# Designing a minibinder for cyanobacterial carbonic anhydrase

The target is carbonic anhydrase from Cyanobacteriota.

Target sequence: MGSRTALASRPWSKHLADPQIDPTAYVHSFANVVGDVRIQPGVSVAPGSSIRADEGTPFWIGGNVLIQHGVVIHGLETGRVLGDDDQEYSVWIGPGTCVAHLALVHGPVYLGANCFIGFRSTVLNARVGDGAVVMMHSLVQDVEIPPTNWCPPVP

Starting binder sequence: SPQRNELRNILKKAKLVLKKYVKDFNLSKSDTENVDRFATEAQAAFDAGDQQEVLRLFKELLAAVEDEKLAYLTMEFVVIASDVLQ

A model of the two together, with the target as the first chain:
């Protein structure tokens, strides 16, 4: 049960696209995937996670990305980032990135390749460069984190 | 299986993050050597299909780590690996 048809949208909203989920990806039956979400090979989406392209759209979830338990991915209706393919996305997550337990990613957001987004961190309106580490319980808002940099936890 | 692929990716991420941290913050020789040993031994255990040994090695590393923030990072990976193997 890996793919989901969009749940009921508001009466005035447009029809939501179906997610495009690679057959090798694993989306737990208790995970929620709504709208134009493009899930690449080898991705895992753990129980309790909600990936909803029902306002900001589309989302790109790169190869071998790990979306851990209770993660929420959403996005604002407006604002976009360029993906590595030079197309616009509400949320772009590069290959090999791990979004750890209970993190919130709220577009417009670009997460580069091989990032680690630690437990209960919040990332919104931000660009996180390749290999960067957002340590647990961080707030990454309205900033650009250079590649391979560290974002320390909020005291 | 999806469990094996998940563990592979978690191990790869842990090795990269933990090694990067010890290097970037110039941690002690002990912490550096323990992370390097973990990376080598955990990869060998994974390649041998011994997924529970991978988890044991994560826990062993956590117990050995001296630096507080390295311990927090290691603990996150212990939890992630434990959840994947359930």
């Amino acid at each position: 049960m890996g793919s989901r048809t969009a749940l009921a949208s508001r009466p005035w909203s447009k029809h939501l696209a179906d997610p495009q989920i690679d057959p090798t990806a694993y989306v737990h039956s208790f995970a929620n995937v709504v709208g134009d979400v493009r899930i690449q090979p080898g991705v895992s989406v753990a129980p309790g996670s909600s990936i909803r392209a029902d306002e900001g759209t589309p989302f790109w979830i790169g190869g071998n990305v790990l979306i851990q338990h209770g993660v929420v991915i959403h996005g604002l209706e407006t604002g976009r980032v360029l993906g590595d393919d030079d197309q616009e996305y509400s949320v772009w997550i590069g290959p090999g990135t791990c979004v750890a337990h209970l993190a919130l990613v709220h577009g417009p957001v670009y997460l580069g390749a091989n990032c680690f987004i630690g437990f209960r961190s919040t990332v919104l309106n931000a660009r996180v460069g390749d290999g960067a580490v957002v340590m647990m319980h961080s707030l990454v808002q309205d900033v650009e984190i250079p590649p391979t940099n560290w974002c320390p936890p909020v005291p | 299986s999806p469990q094996r692929n998940e563990l592979r990716n978690i191990l790869k991420k842990a090795k990269l993050v933990l090694k990067k941290y010890v290097k970037d913050f110039n941690l002690s020789k002990s912490d550096t050597e323990n992370v390097d040993r973990f990376a080598t031994e955990a990869q060998a255990a994974f390649d041998a299909g011994d997924q529970q040994e991978v988890l044991r090695l994560f826990k062993e590393l956590l117990a050995a780590v001296e630096d507080e923030k390295l311990a927090y990072l290691t603990m996150e990976f212990v939890v992630i690996a434990s959840d994947v193997l359930q």

All structures and binding outcomes described here are computed predictions, not measurements.

## The binding faces of helices 1 and 4

How would you characterise the binding outcome of N9->L, in the binder's helix 1?

Result: Predicted binding improves greatly, and this candidate becomes the current lead. Leucine rests against target N64 and L66, as asparagine does, but its nonpolar side chain is probably a better partner for L66. Nearby contacts shift too, and the gain comes despite the loss of a hydrogen bond from binder N5 to the backbone of target G42.

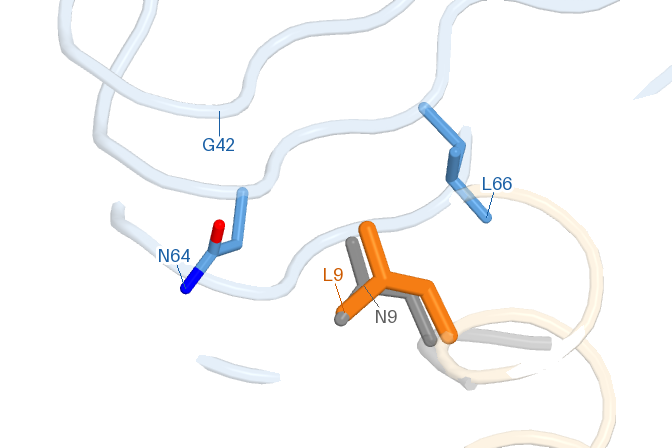
N9->L beside target G42, N64 and L66, with the old side chain in gray, the new one in orange and target residues in blue. Each close-up shows one of several predicted models, with close polar atoms joined by dashes; some don't hold up in repeat predictions, and the text doesn't count them.

With E76->I in helix 4, does the binder become less sticky toward the target?

Result: Yes, it is predicted to be far less sticky, so the current lead stands. Glutamate lies against target F116, F119 and M136 and hydrogen-bonds to the F119 backbone, whereas the isoleucine candidate cannot be placed reliably on the target. An isoleucine side chain cannot form that bond, which suggests that a polar tip matters even among these hydrophobic neighbours.

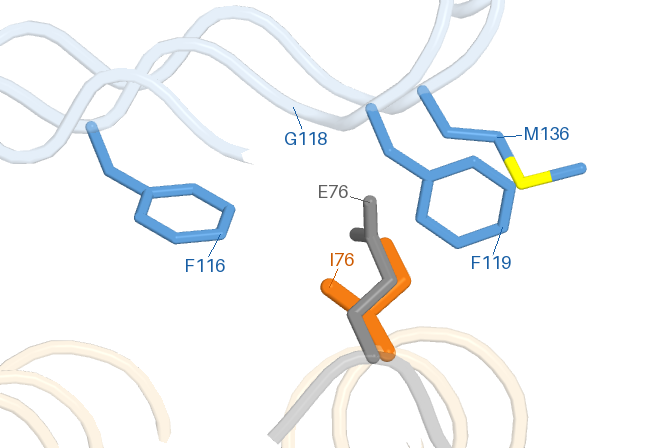
E76->I with target F116, G118, F119 and M136.

Which label fits L73->M, also in helix 4: beneficial, detrimental or neutral?

Result: Neutral for predicted binding, and the current lead keeps L73. Either hydrophobic side chain meets target M135 and W150. An added contact between binder Y21 and target M135 brings no clear benefit.

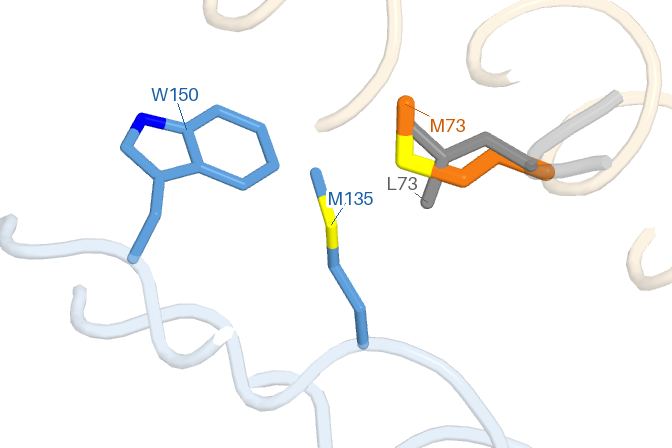
L73->M with target M135 and W150.

Does D24->K, in helix 1, damage binding to the target?

Result: It does; modelled binding suffers badly, and the substitution is dropped. Aspartate hydrogen-bonds to target W150, presumably accepting from the ring NH. Lysine reverses the charge and cannot act as that acceptor, which may be why no dependable bound arrangement emerges for this candidate.

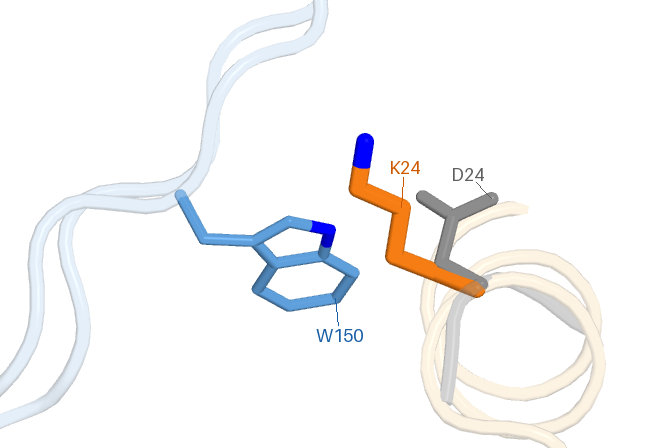
D24->K overlaid on the earlier design's pose, beside target W150.

Is E76->Q, in helix 4, deleterious to binding?

Result: No; it is predicted to be advantageous, and it enters the current lead. Glutamine preserves the contacts with target F116, F119 and M136 and the bond to the F119 backbone, while binder V17 gains a contact with target V133. The likely lesson is that this site wants hydrogen bonding without the cost of burying a charge. Isoleucine also removes the charge, but gives up the polar tip with it.

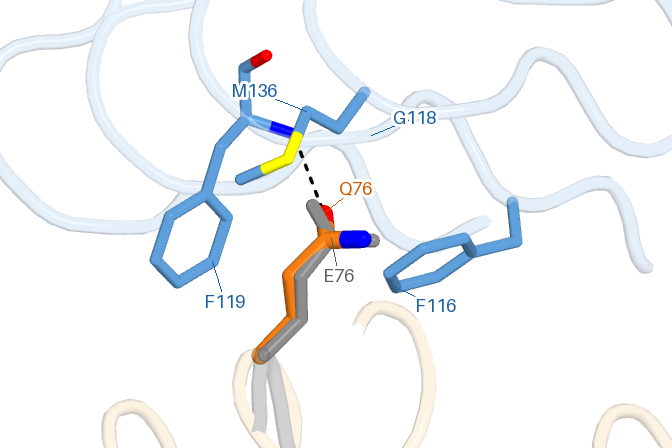
E76->Q with target F116, G118, F119 and M136.

## Helix 1 and the target loops beside it

What is the binding outcome of K13->M, midway along helix 1?

Result: Computed binding improves, and M13 is carried forward. Lysine hydrogen-bonds to the backbones of target G96 and N114 and touches C98 and F116. Methionine gives up those bonds but nestles among target T97, C98, N114, C115 and F116. A flexible, uncharged chain seems to be worth more here than the lost bonds.

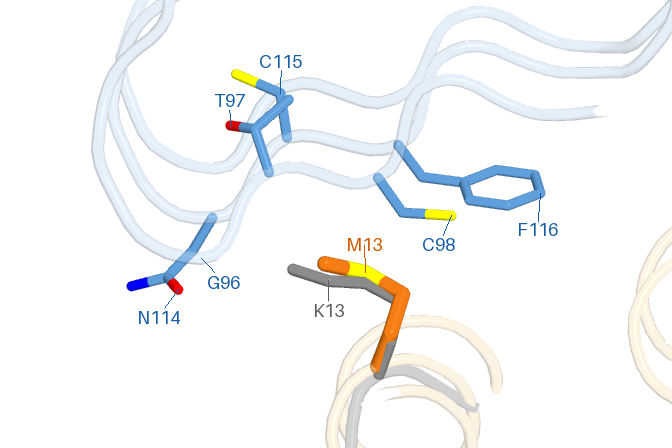
K13->M with target G96, T97, C98, N114, C115 and F116.

Does M13->Y, at the same position, make the binder less sticky?

Result: Yes, far less sticky in the prediction, so methionine stays. Tyrosine hydrogen-bonds to the backbones of target N64, G96 and T97 and reaches L66, but it leaves N114, C115 and F116. The rigid ring may not fit where methionine lies. As with lysine, backbone hydrogen bonds do not make this the preferred residue.

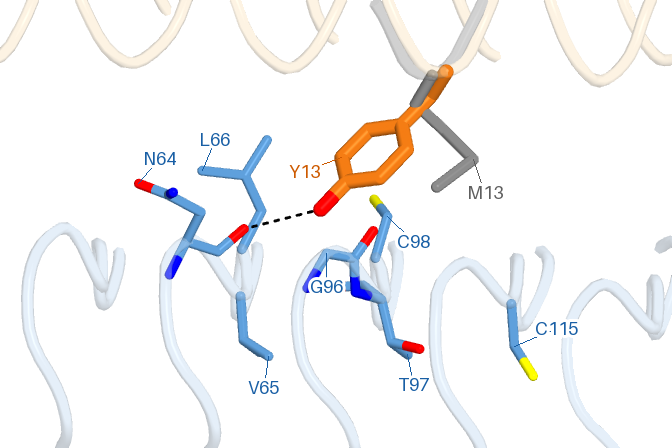
M13->Y with target N64, L66, G96, T97 and C98.

Would you call I10->T, in helix 1, beneficial, detrimental or neutral?

Result: Neutral, as modelled, and I10 remains. Both side chains only graze target L66, so there is probably little to lose. Binder N5 regains its bond to the backbone of target G42, with no evident advantage.

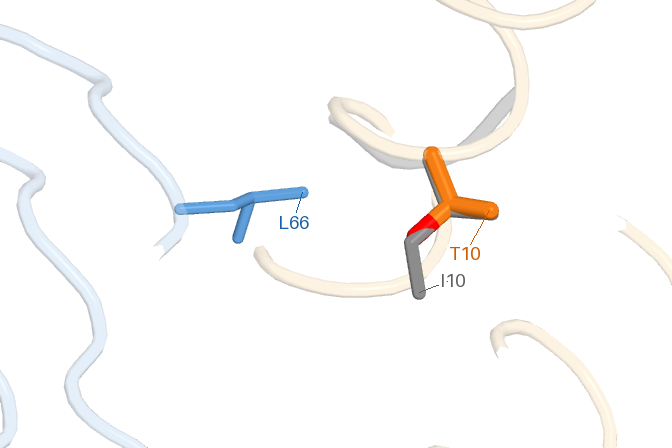
I10->T beside target L66.

## Helix 4 and the supporting helices

Does Y72->E, in helix 4, harm binding to the target?

Result: It doesn't; predicted binding improves, and this candidate becomes the current lead. Tyrosine and glutamate both lean on target M136, so the contacts do not explain the gain. An aromatic ring appears unnecessary here.

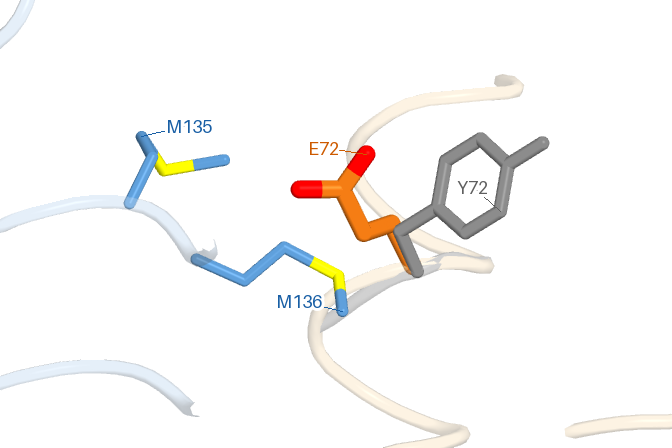
Y72->E with target M135 and M136.

Is Q51->F, in helix 3, deleterious to binding?

Result: No, it is predicted to be neutral, and it is not adopted. Neither residue makes lasting contact with the target, so the added hydrophobic ring has no apparent partner there.

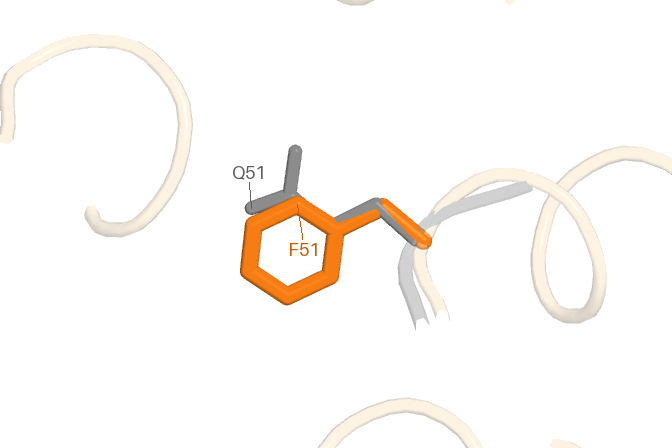
Q51->F, with no target residue near enough to draw.

How would you describe binding after V79->I, in helix 4?

Result: Expected binding is essentially unchanged, and the current lead keeps V79. Both branched, nonpolar side chains sit against target F119, and isoleucine's extra carbon finds no new partner.

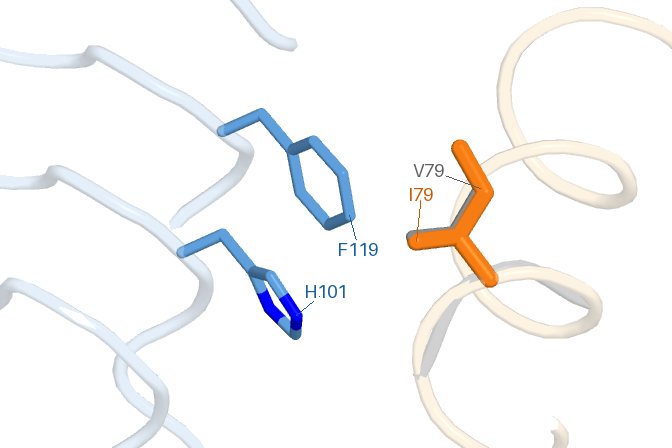
V79->I with target H101 and F119.

With T40->R in helix 2, does the binder lose any stickiness?

Result: No, it is modelled as about equally sticky, and T40 stays. Threonine does not engage the target consistently, and neither does the longer, positively charged arginine.

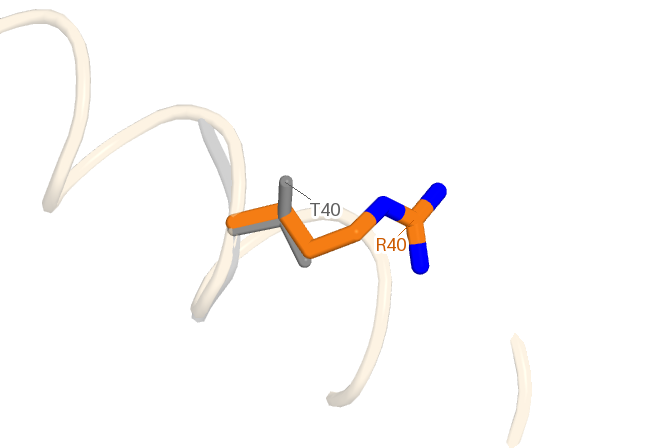
T40->R, with no target residue within drawing range.

Is L7->M, in helix 1, best labelled beneficial, detrimental or neutral?

Result: Neutral in the prediction, so L7 is retained. Although this helix supplies much of the interface, neither side chain at position 7 settles against the target.

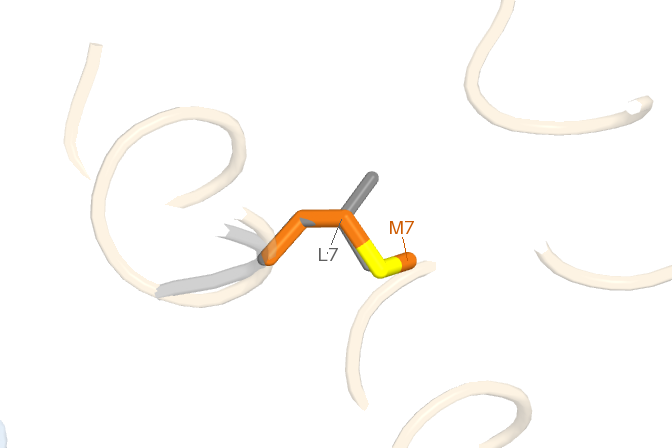
L7->M, with no target residue close enough to show.

## Across the interface and along its rim

Do L9->F and L16->M in helix 1, together with D83->K in helix 4, damage binding?

Result: They do; computed binding suffers, and none is kept. Phenylalanine at binder position 9 still meets target N64 and L66, and position 16 only brushes target N114 with either residue. Lysine at 83 stays against target H69 but lacks aspartate's hydrogen bond to target H101. That loss is a plausible cause, as is the extra bulk at position 9, but this candidate cannot separate the three substitutions.

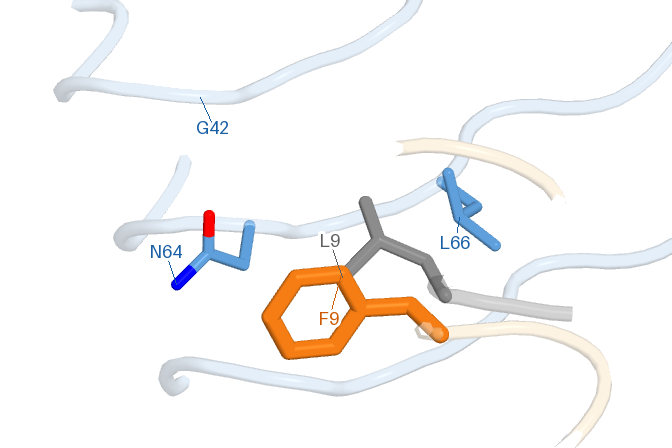
L9->F with target G42, N64 and L66.

Is L27->A, in the loop after helix 1, deleterious to binding?

Result: No, its predicted effect is neutral, and the current lead keeps L27. Neither residue holds a contact with the target, so shortening the side chain seems to cost the interface nothing.

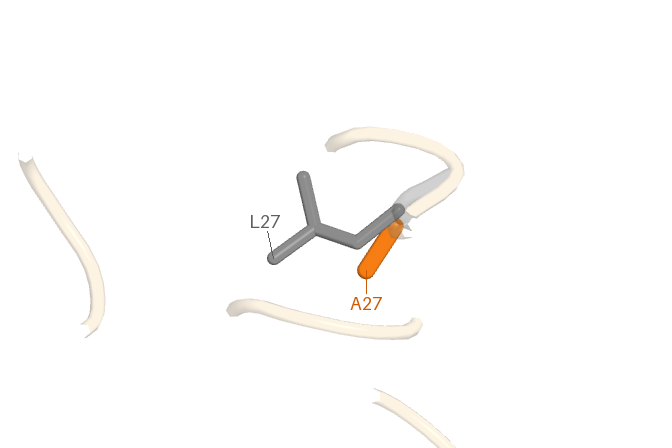
L27->A, with no target residue near enough to appear.

What is the binding outcome of combining K69->I, I80->M and V84->A, all in helix 4?

Result: Predicted binding improves, and all three join the current lead. Methionine at binder position 80 keeps target H101 and F119 as neighbours, leaves F116, and reaches Q68 and C98. At position 69, lysine's contact with target M135 gives way to faint contacts with M135 and V154, while position 84 has no persistent target partner before or after.

Elsewhere, binder E6 moves its hydrogen bond from target S44 to Q68, binder N5 bonds to the backbone of target G42, and binder V17 loses target V133. Methionine's reach may help, but no single substitution can take the credit.

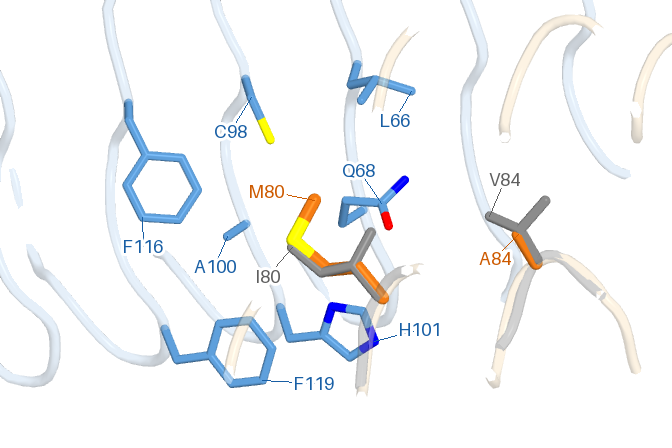
I80->M and V84->A with target Q68, C98, H101, F116 and F119.

With D24->E in helix 1, does the binder become less sticky?

Result: No, it is expected to be about equally sticky, and D24 stays. Glutamate preserves the hydrogen bond to target W150. Set beside the lysine candidate, this suggests that the acidic group matters more than the exact length of the side chain.

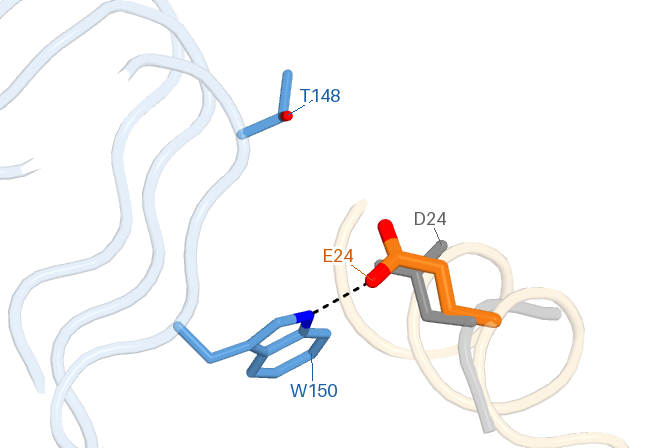
D24->E with target T148 and W150.

## The interface as a whole

The best design carries N9->L, K13->M, K69->I, Y72->E, E76->Q, I80->M and V84->A. It is predicted to bind far better than the starting binder, and its interface is modelled with confidence.

Its sequence: SPQRNELRLILKMAKLVLKKYVKDFNLSKSDTENVDRFATEAQAAFDAGDQQEVLRLFKELLAAVEDEILAELTMQFVVMASDALQ

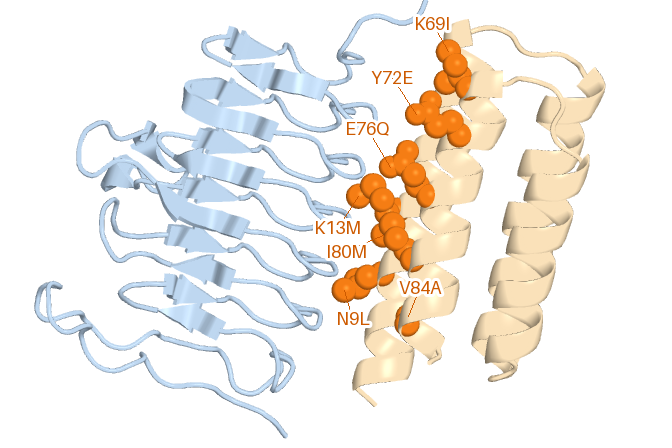
The whole final complex, with the target in pale blue, the binder in pale orange and side chains that differ from the start as orange spheres.

The predictions favor a binder that lays helices 1 and 4 across the target's loops with a largely nonpolar centre. On helix 1, that means leucine at position 9 against target L66 and flexible methionine at 13 beside target C98 and F116. Binder V17 and F77 also cover target F116, binder Y21, F25 and L73 gather around target W150, and binder V79 and M80 meet target F119. Similar hydrophobic residues serve about equally at 73 and 79, while I69, M80 and A84 are supported only as a set.

Among the polar positions, the predictions favor neutral glutamine at 76 for the backbone of target F119, and either acidic residue at 24 for target W150. They also prefer glutamate to tyrosine at 72, for unclear reasons. Keeping aspartate at 83 for target H101 looks prudent, though its role is not isolated.

The choices to avoid are tyrosine at 13, lysine at 24 and isoleucine at 76, which appear to spoil either the fit or a useful hydrogen bond. The substitutions tried away from the contact surface, at binder positions 7, 27, 40 and 51, offer no predicted gain.